# Mutating a minibinder against a HEAT repeat protein

The target is a HEAT repeat domain-containing protein from Bacillaceae, possibly a single domain of it. Its binding site spans helices and loops, with many acidic side chains surrounding several aromatic ones.

Target sequence: MIYIKVEVKFMNRDQALFILRKYSPMPDEEDLTEGMIDEFASAIEYFGDNPDPSYIEAIMMTFSLDDLYGVYDHAVDVLRNFTNEQVIPHLIEAIQNKHERRRYWGTEIAKFFPDEKLISSLSTCINDPNEEIRAYAIFALNCIGHKSVLPMLHERLAKEQDEEVFEELKNAISKLEKI

Starting minibinder, 67 residues: ELDEEFLEEAEEELLELLEESGNEREYDILKFKSSRYRRKIKKFKKKRVPFRFYNFLNFFYFRFARR

In silico complex, binder last:
Amino acid sequence: MIYIKVEVKFMNRDQALFILRKYSPMPDEEDLTEGMIDEFASAIEYFGDNPDPSYIEAIMMTFSLDDLYGVYDHAVDVLRNFTNEQVIPHLIEAIQNKHERRRYWGTEIAKFFPDEKLISSLSTCINDPNEEIRAYAIFALNCIGHKSVLPMLHERLAKEQDEEVFEELKNAISKLEKI
Amino acid sequence: ELDEEFLEEAEEELLELLEESGNEREYDILKFKSSRYRRKIKKFKKKRVPFRFYNFLNFFYFRFARR
Repeated sequence: MIYIKVEVKFMNRDQALFILRKYSPMPDEEDLTEGMIDEFASAIEYFGDNPDPSYIEAIMMTFSLDDLYGVYDHAVDVLRNFTNEQVIPHLIEAIQNKHERRRYWGTEIAKFFPDEKLISSLSTCINDPNEEIRAYAIFALNCIGHKSVLPMLHERLAKEQDEEVFEELKNAISKLEKI
Repeated sequence: ELDEEFLEEAEEELLELLEESGNEREYDILKFKSSRYRRKIKKFKKKRVPFRFYNFLNFFYFRFARR
């Protein structure tokens, strides 16, 4: 609400894309400046006002692993304006990526695009070494609401050591069993 | 300003609004994200995490309010 510096009235597509490319990805927290945040926000606002599904990948490539400043919430909101069909191919690539950064954001975003097409890719993250990725994948699978994942959730529950992921597993199993 | 009590009140108001409007999926998403933010606030004790939580609540509310 408060500190939105709006100086973007004259941004064009080439300028917005240049900014996304410059920040692929954005710097981590310790190197992130207000100027960088403002510049990124301006590009995201442009694509919010000028939706083009051909730039979904470019937007997703800006996300750094360390999002303690909340700069990506607006970008995710912009992605939510696209259809499942437009976003899911990019989510599958991110969720199955060898780079932790990509899996983190693929699983984080997936809850906004529930679709059976994501089940296979999300299932590969149930046992991810990163507990946040496990939690995000489990929650996203629960949003999809397909009972076929129950065996995998039970198997993971039996060996899960992170207390909060354990609770998310119990919640997901409980809800899916009641369908 | 952005202390724990303020964030709890903001979250509760938004949860109530989502529940009253029958937005079950958005309600579940908000609860999940809020839980993850609270874990980060406790774990890292960094000033920016409460601010990120507040920004998320604002964007979530704004999307809902726009319909």

All structures and binding changes described here are computational predictions, not experimental observations. Each candidate is made from and compared with the parent sequence, the best design so far. The binder meets the site with its second and third helices, and residues belong to the binder unless attributed to the target.

## Candidate 1: Lys40Met, Arg52Gln, Arg63Asn

These mutations neutralize Lys40, Arg52 and Arg63, which form salt bridges with target Glu132, Asp67 and Asp77, respectively. The candidate ranks far worse, and no reliable complex emerges. Losing so much positive charge against an acidic site is a plausible cause.

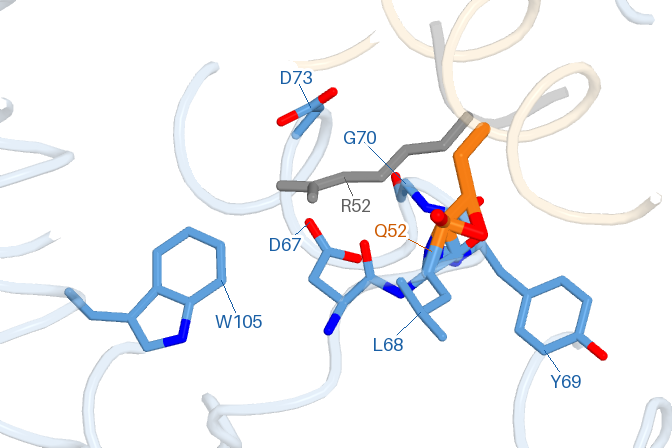
Arg52Gln near target Asp67, Tyr69 and Asp73, with the old side chain gray, the new one orange and target residues blue. Here and below, any dashes link polar atoms that lie close in one sampled model; the text counts only contacts that most of the models share.

## Candidate 2: Glu26Ala, Arg39Pro, Phe59Asn

In helix 2, Glu26 pairs with target Arg80, and Arg39 with target Glu131, Asp162 and Glu164. In helix 3, Phe59 rests against target Asp73 and His74. Replacing all three ranks worse. None of the new residues holds a contact, and the binder shifts, perhaps partly because proline disrupts helices.

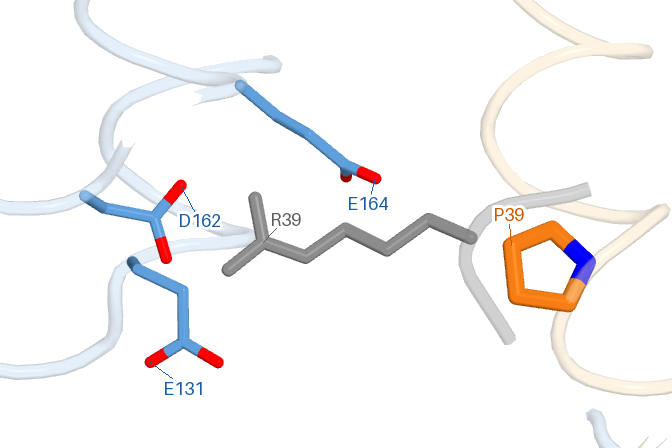
Arg39Pro beside target Glu131, Asp162 and Glu164.

## Candidate 3: Arg36Asn, Lys46Leu, Arg63Val

Arg36 bridges to target Glu131 and Glu164, Arg63 engages target Asp77, Arg80 and Asn81, and loop residue Lys46 has no stable partner. This combination ranks worse. Asn36 hydrogen-bonds to target Tyr136, but Val63 only grazes target Asp77, so the lost polar contacts probably outweigh the gain.

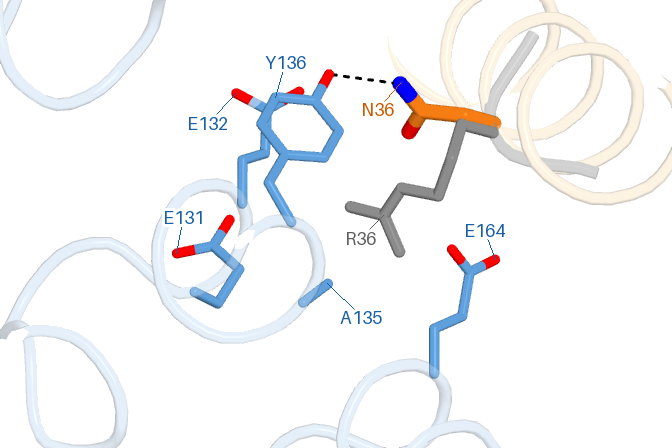
Arg36Asn among target Glu131, Tyr136 and Glu164.

## Candidate 4: Glu26Pro, Asp28Arg, Arg48Lys

Glu26 and Asp28 pair with target Arg80 and Lys175, respectively, while Arg48 leans on target Tyr69. The result ranks far worse and cannot be placed with confidence. A proline in helix 2 and a charge reversal facing lysine could both contribute.

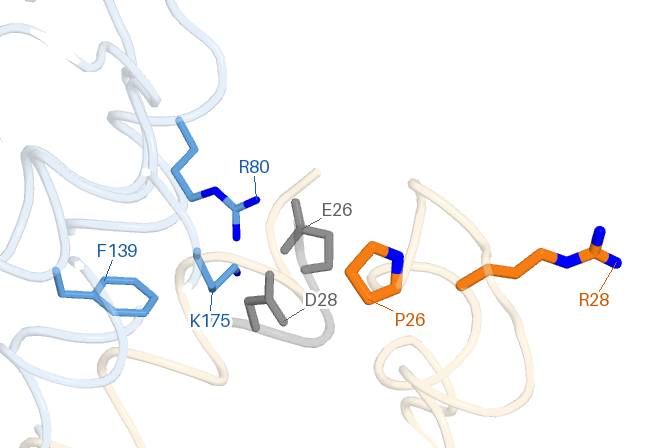
Asp28Arg and Glu26Pro, laid onto the parent's pose, near target Arg80, Phe139 and Lys175.

## Candidate 5: Phe32Leu, Lys46Val

Phe32, in helix 2, nestles against target Ala135, Tyr136, Phe139 and Glu168, whereas Lys46 makes no lasting contact. The pair ranks far worse, with no dependable pose. Leucine may be too small to replace a ring among aromatic neighbors, although the loop mutation cannot be excluded.

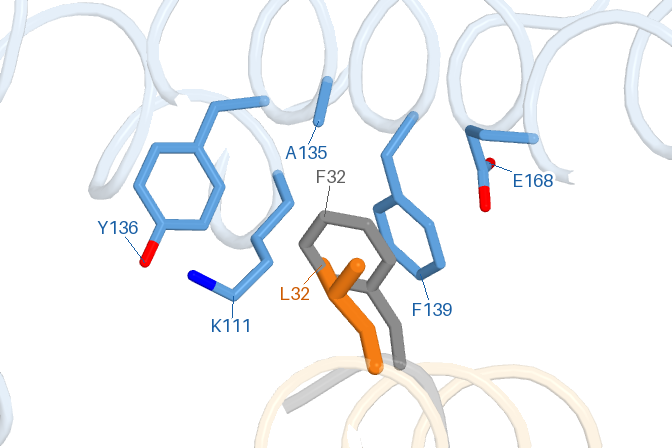
Phe32Leu against target Ala135, Tyr136 and Phe139.

## Candidate 6: Lys33Glu, Arg48Lys, Arg66Leu

Lys33 pairs with target Glu108 but lies near the like-charged target Lys111. Arg48 touches target Tyr69, and Arg66 bridges to target Asp77. The ranking is essentially unchanged, and the parent sequence stays. Glu33 now pairs with target Lys111 and sits near target Glu108, apparently an even trade. Lys48 gains a bridge to target Glu29, while Leu66 loses contact.

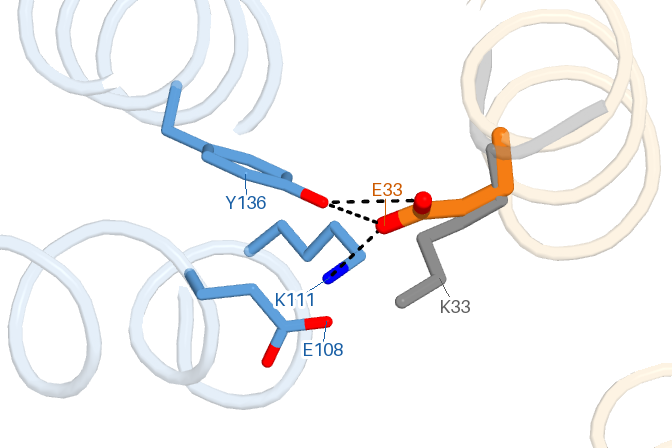
Lys33Glu with target Glu108, Lys111 and Tyr136.

## Candidate 7: Phe32Lys, Arg36Lys

Lysine replaces both Phe32, on the target's aromatic patch, and Arg36, the partner of target Glu131 and Glu164. This candidate ranks far worse, and its placement is uncertain. Since position 36 keeps its charge, the likelier problem is a charge where the ring sat.

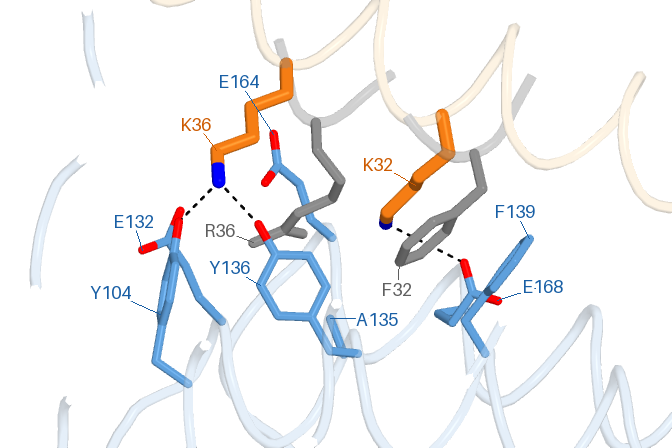
Arg36Lys and Phe32Lys near target Tyr136, Phe139 and Glu164.

## Candidate 8: Phe32Arg, Lys46Pro, Phe60Tyr

Phe32 lies against target Tyr136 and Phe139, Lys46 is unengaged, and Phe60 just brushes target Arg80. Together the mutations rank far worse, giving no trustworthy complex. Every nonaromatic replacement at position 32 so far shares this outcome, suggesting that the ring matters, though none comes alone.

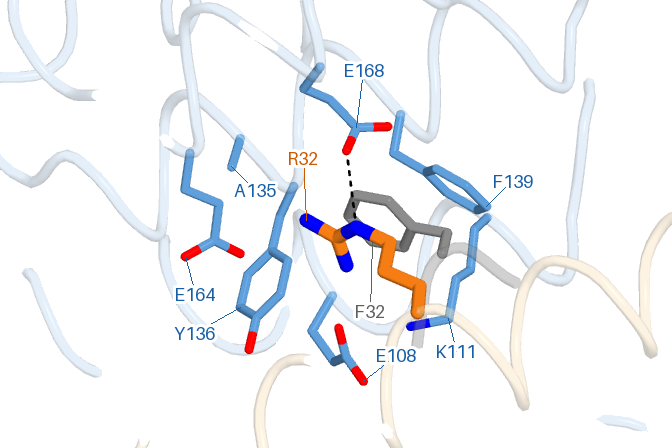
Phe32Arg among target Tyr136, Phe139 and Glu168.

## Candidate 9: Arg25Glu, Arg63Lys

Arg25 hydrogen-bonds to the backbone of target Phe112 and touches target Pro114; Arg63 engages target Asp77, Arg80 and Asn81. The design ranks worse. Glu25 disengages, and Lys63 keeps the salt bridge to target Asp77 without arginine's additional hydrogen bonds. Either loss might be responsible.

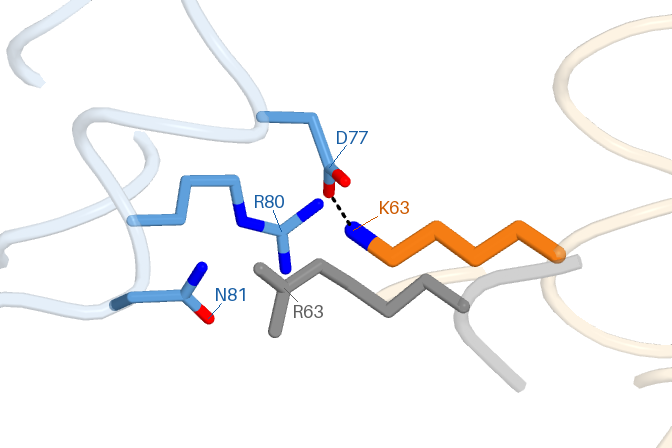
Arg63Lys beside target Asp77, Arg80 and Asn81.

## Candidate 10: Phe32Tyr, Arg48Glu, Arg52His

Phe32 occupies the aromatic patch, while Arg48 and Arg52 lie along the target loop around Tyr69. The candidate ranks worse. Tyr32 retains target Tyr136 and Phe139 but loses target Ala135 and Glu168. Glu48 and His52 still touch the loop, without the salt bridge to target Asp67. Poorer packing and added negative charge may both count.

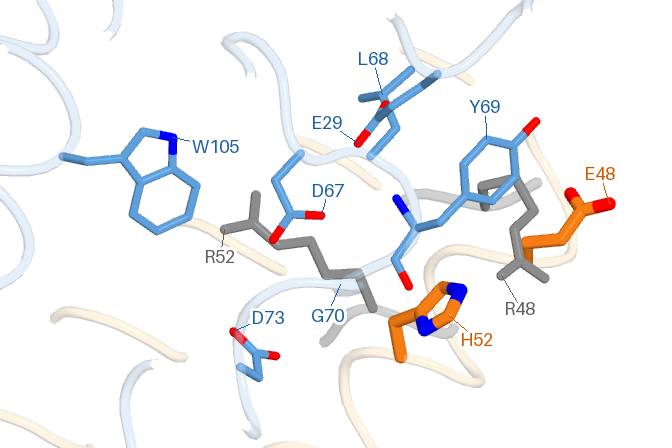
Arg52His and Arg48Glu near target Glu29, Asp67 and Tyr69.

## Candidate 11: Arg36Met, Lys42Arg

Arg36 pairs with target Glu131 and Glu164, while Lys42, further along helix 2, has no regular partner. This candidate ranks better and becomes the parent sequence. Met36 settles against target Glu132, Ala135 and Tyr136, and Arg42 takes over the bridge to target Glu164. Together they seem to extend the nonpolar contact beside Phe32 while preserving charge pairing.

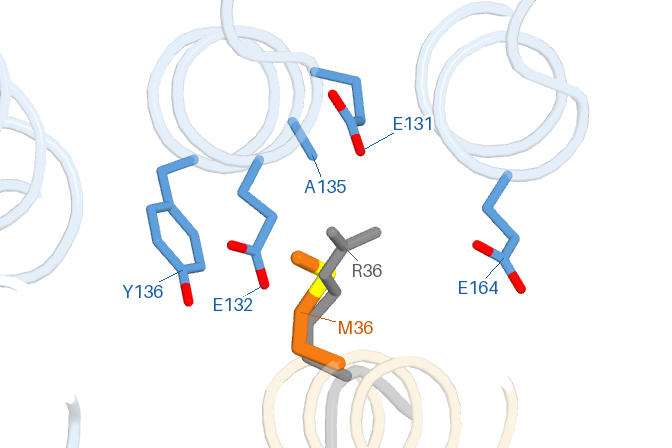
Arg36Met with target Glu132, Ala135 and Tyr136.

## Candidate 12: Arg52Ala, Arg63Lys

Arg52 now bridges to target Glu29 and lines the target loop from Asp67 to Tyr69; Arg63 still holds target Asp77. The pair ranks better, and both mutations carry forward. Ala52 touches target Tyr69, Lys63 keeps its salt bridge, and Phe64 reaches target Arg80. The contacts do not readily explain the gain, though a small residue may suit the loop.

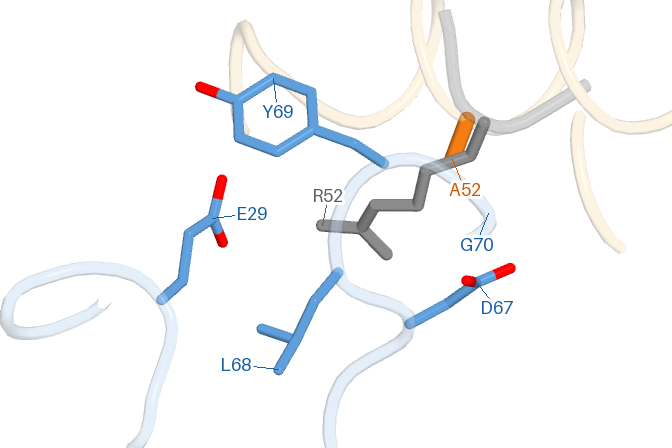
Arg52Ala near target Glu29, Asp67 and Tyr69.

## Candidate 13: Lys40Arg, Arg48His, Phe51Ile

Lys40 contacts target Tyr104 and Glu132, Arg48 engages target Glu29 and Tyr69, and Phe51 skims that tyrosine. The trio ranks better and is kept. Arg40 bridges to both target Asp67 and Glu132, His48 hydrogen-bonds to target Asp66, and Ile51 sits against target Tyr69. A closer fit around this acidic loop probably helps.

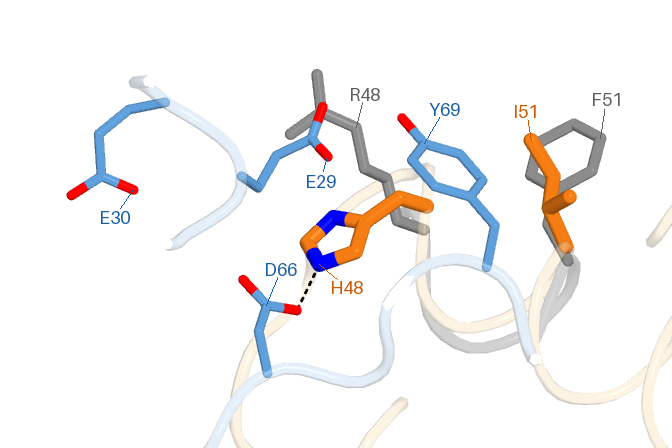
Arg48His and Phe51Ile near target Glu29, Asp66 and Tyr69.

## Candidate 14: Glu20Asp, His48Arg, Phe60Met

His48 touches target Glu29, Asp66 and Tyr69, while Glu20 and Phe60 lack persistent contacts. This design ranks worse. Arg48 regains its bridge to target Glu29 but misses target Asp66, and Arg40 releases target Asp67. That hints that histidine suits this loop better, although the other mutations could act indirectly.

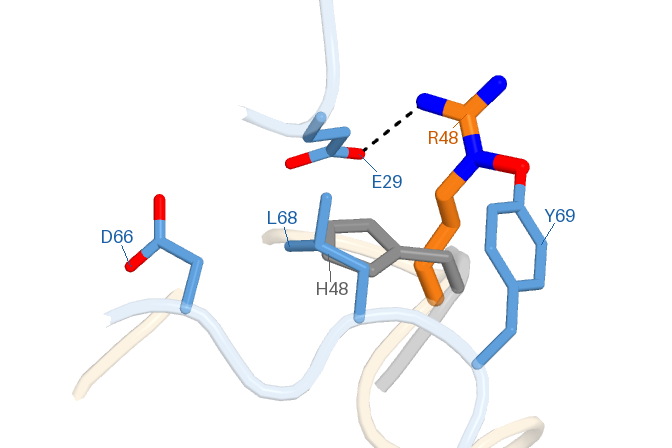
His48Arg beside target Glu29, Asp66 and Tyr69.

## Candidate 15: Arg25Glu, Arg39Tyr, Pro50Tyr

Arg25 now hydrogen-bonds to the backbone of target Lys111, Arg39 pairs with target Glu131, Asp162 and Glu164, and Pro50 has no firm contact. Ranking better, this becomes the parent sequence. Tyr39 hydrogen-bonds to target Glu131 and lies across target Glu131, Glu132 and Glu164. Glu25 hardly reaches the target and Tyr50 remains unengaged. The gain may reflect tyrosine's packing at 39, a steadier helix 3 without proline, or both.

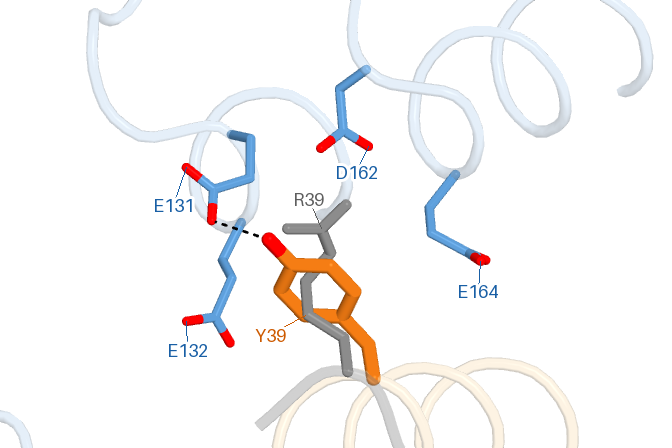
Arg39Tyr among target Glu131, Glu132, Asp162 and Glu164.

## Candidate 16: Lys43Trp, His48Asn

Lys43 forms salt bridges with target Glu131 and Glu132, and His48 rests on target Glu29 and Tyr69. The candidate ranks far worse. Asn48 preserves those contacts and hydrogen-bonds to target Asp66, but Trp43 finds no partner, making the lost lysine the likelier cause.

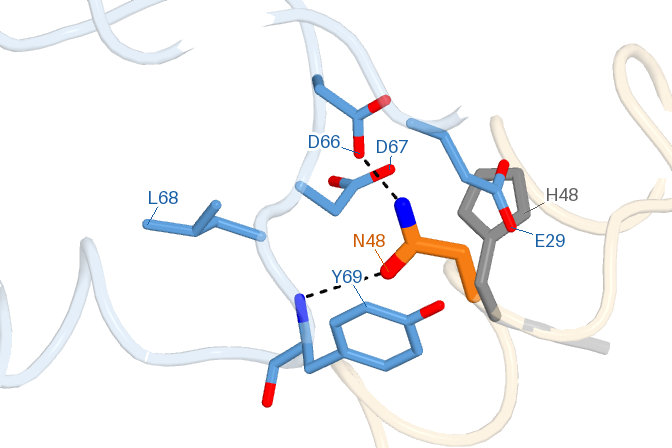
His48Asn near target Glu29, Asp66 and Tyr69.

## Candidate 17: Glu26Gln, Phe59Lys

Glu26 pairs with target Arg80, and Phe59 covers target His74 and Asp77. With both replaced, the design ranks far worse. Gln26 loses its partner, while Lys59 bridges to target Asp73 and Asp77. These new pairs apparently cannot make up for the missing ring, the missing bridge, or both.

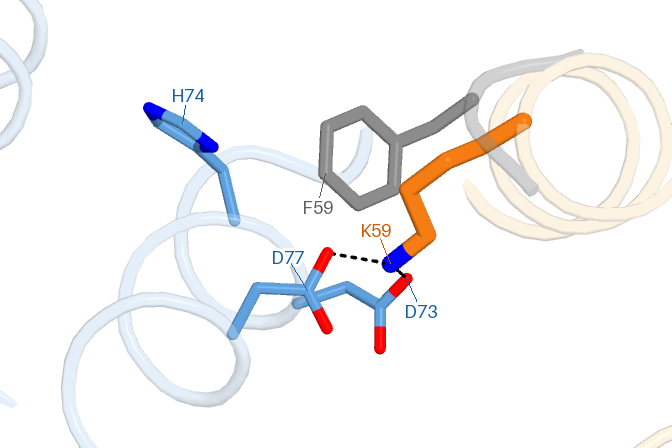
Phe59Lys beside target Asp73, His74 and Asp77.

## The resulting design

Candidate 15 is the overall best, ranking far better than the start with a confidently predicted interface. It carries Arg25Glu, Arg36Met, Arg39Tyr, Lys40Arg, Lys42Arg, Arg48His, Pro50Tyr, Phe51Ile, Arg52Ala and Arg63Lys.

Final sequence: ELDEEFLEEAEEELLELLEESGNEEEYDILKFKSSMYRYRIRKFKKKHVYIAFYNFLNFFYFKFARR

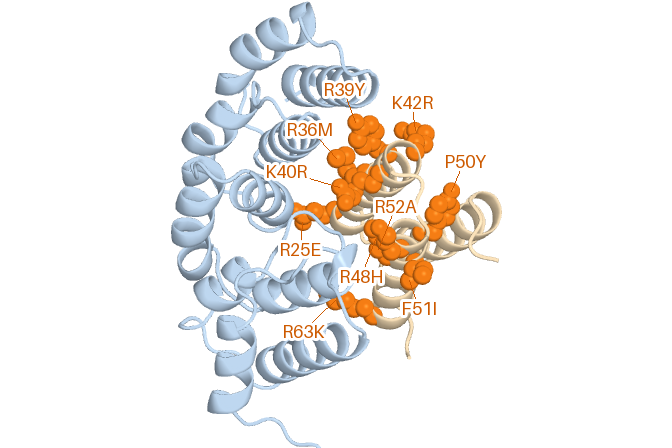
The final complex, with the target pale blue, the binder pale orange and side chains that differ from the start as orange spheres.

## What this target wants from a binder

Because the mutations come in groups, preferences at single positions are inferences. On helix 2, the predictions favor a nonpolar strip of Ile29, Phe32 and Met36 against the target surface around Phe112, Tyr136 and Phe139, with phenylalanine at 32 the best supported. Beside it, they favor Tyr39 and positive residues at 40, 42 and 43 facing the target's acids, plus Glu26 opposite target Arg80.

On helix 3, they favor His48, Ile51 and a small Ala52 around target Tyr69, a ring at 59 against target His74, and a positive residue at 63 for target Asp77.

The predictions disfavor nonaromatic residues at 32, prolines in helix 2 and removing several positive charges at once. Yet an acidic site does not reward positive charge everywhere: the best design has uncharged side chains packing at 36, 39 and 52, where the starting design has arginines.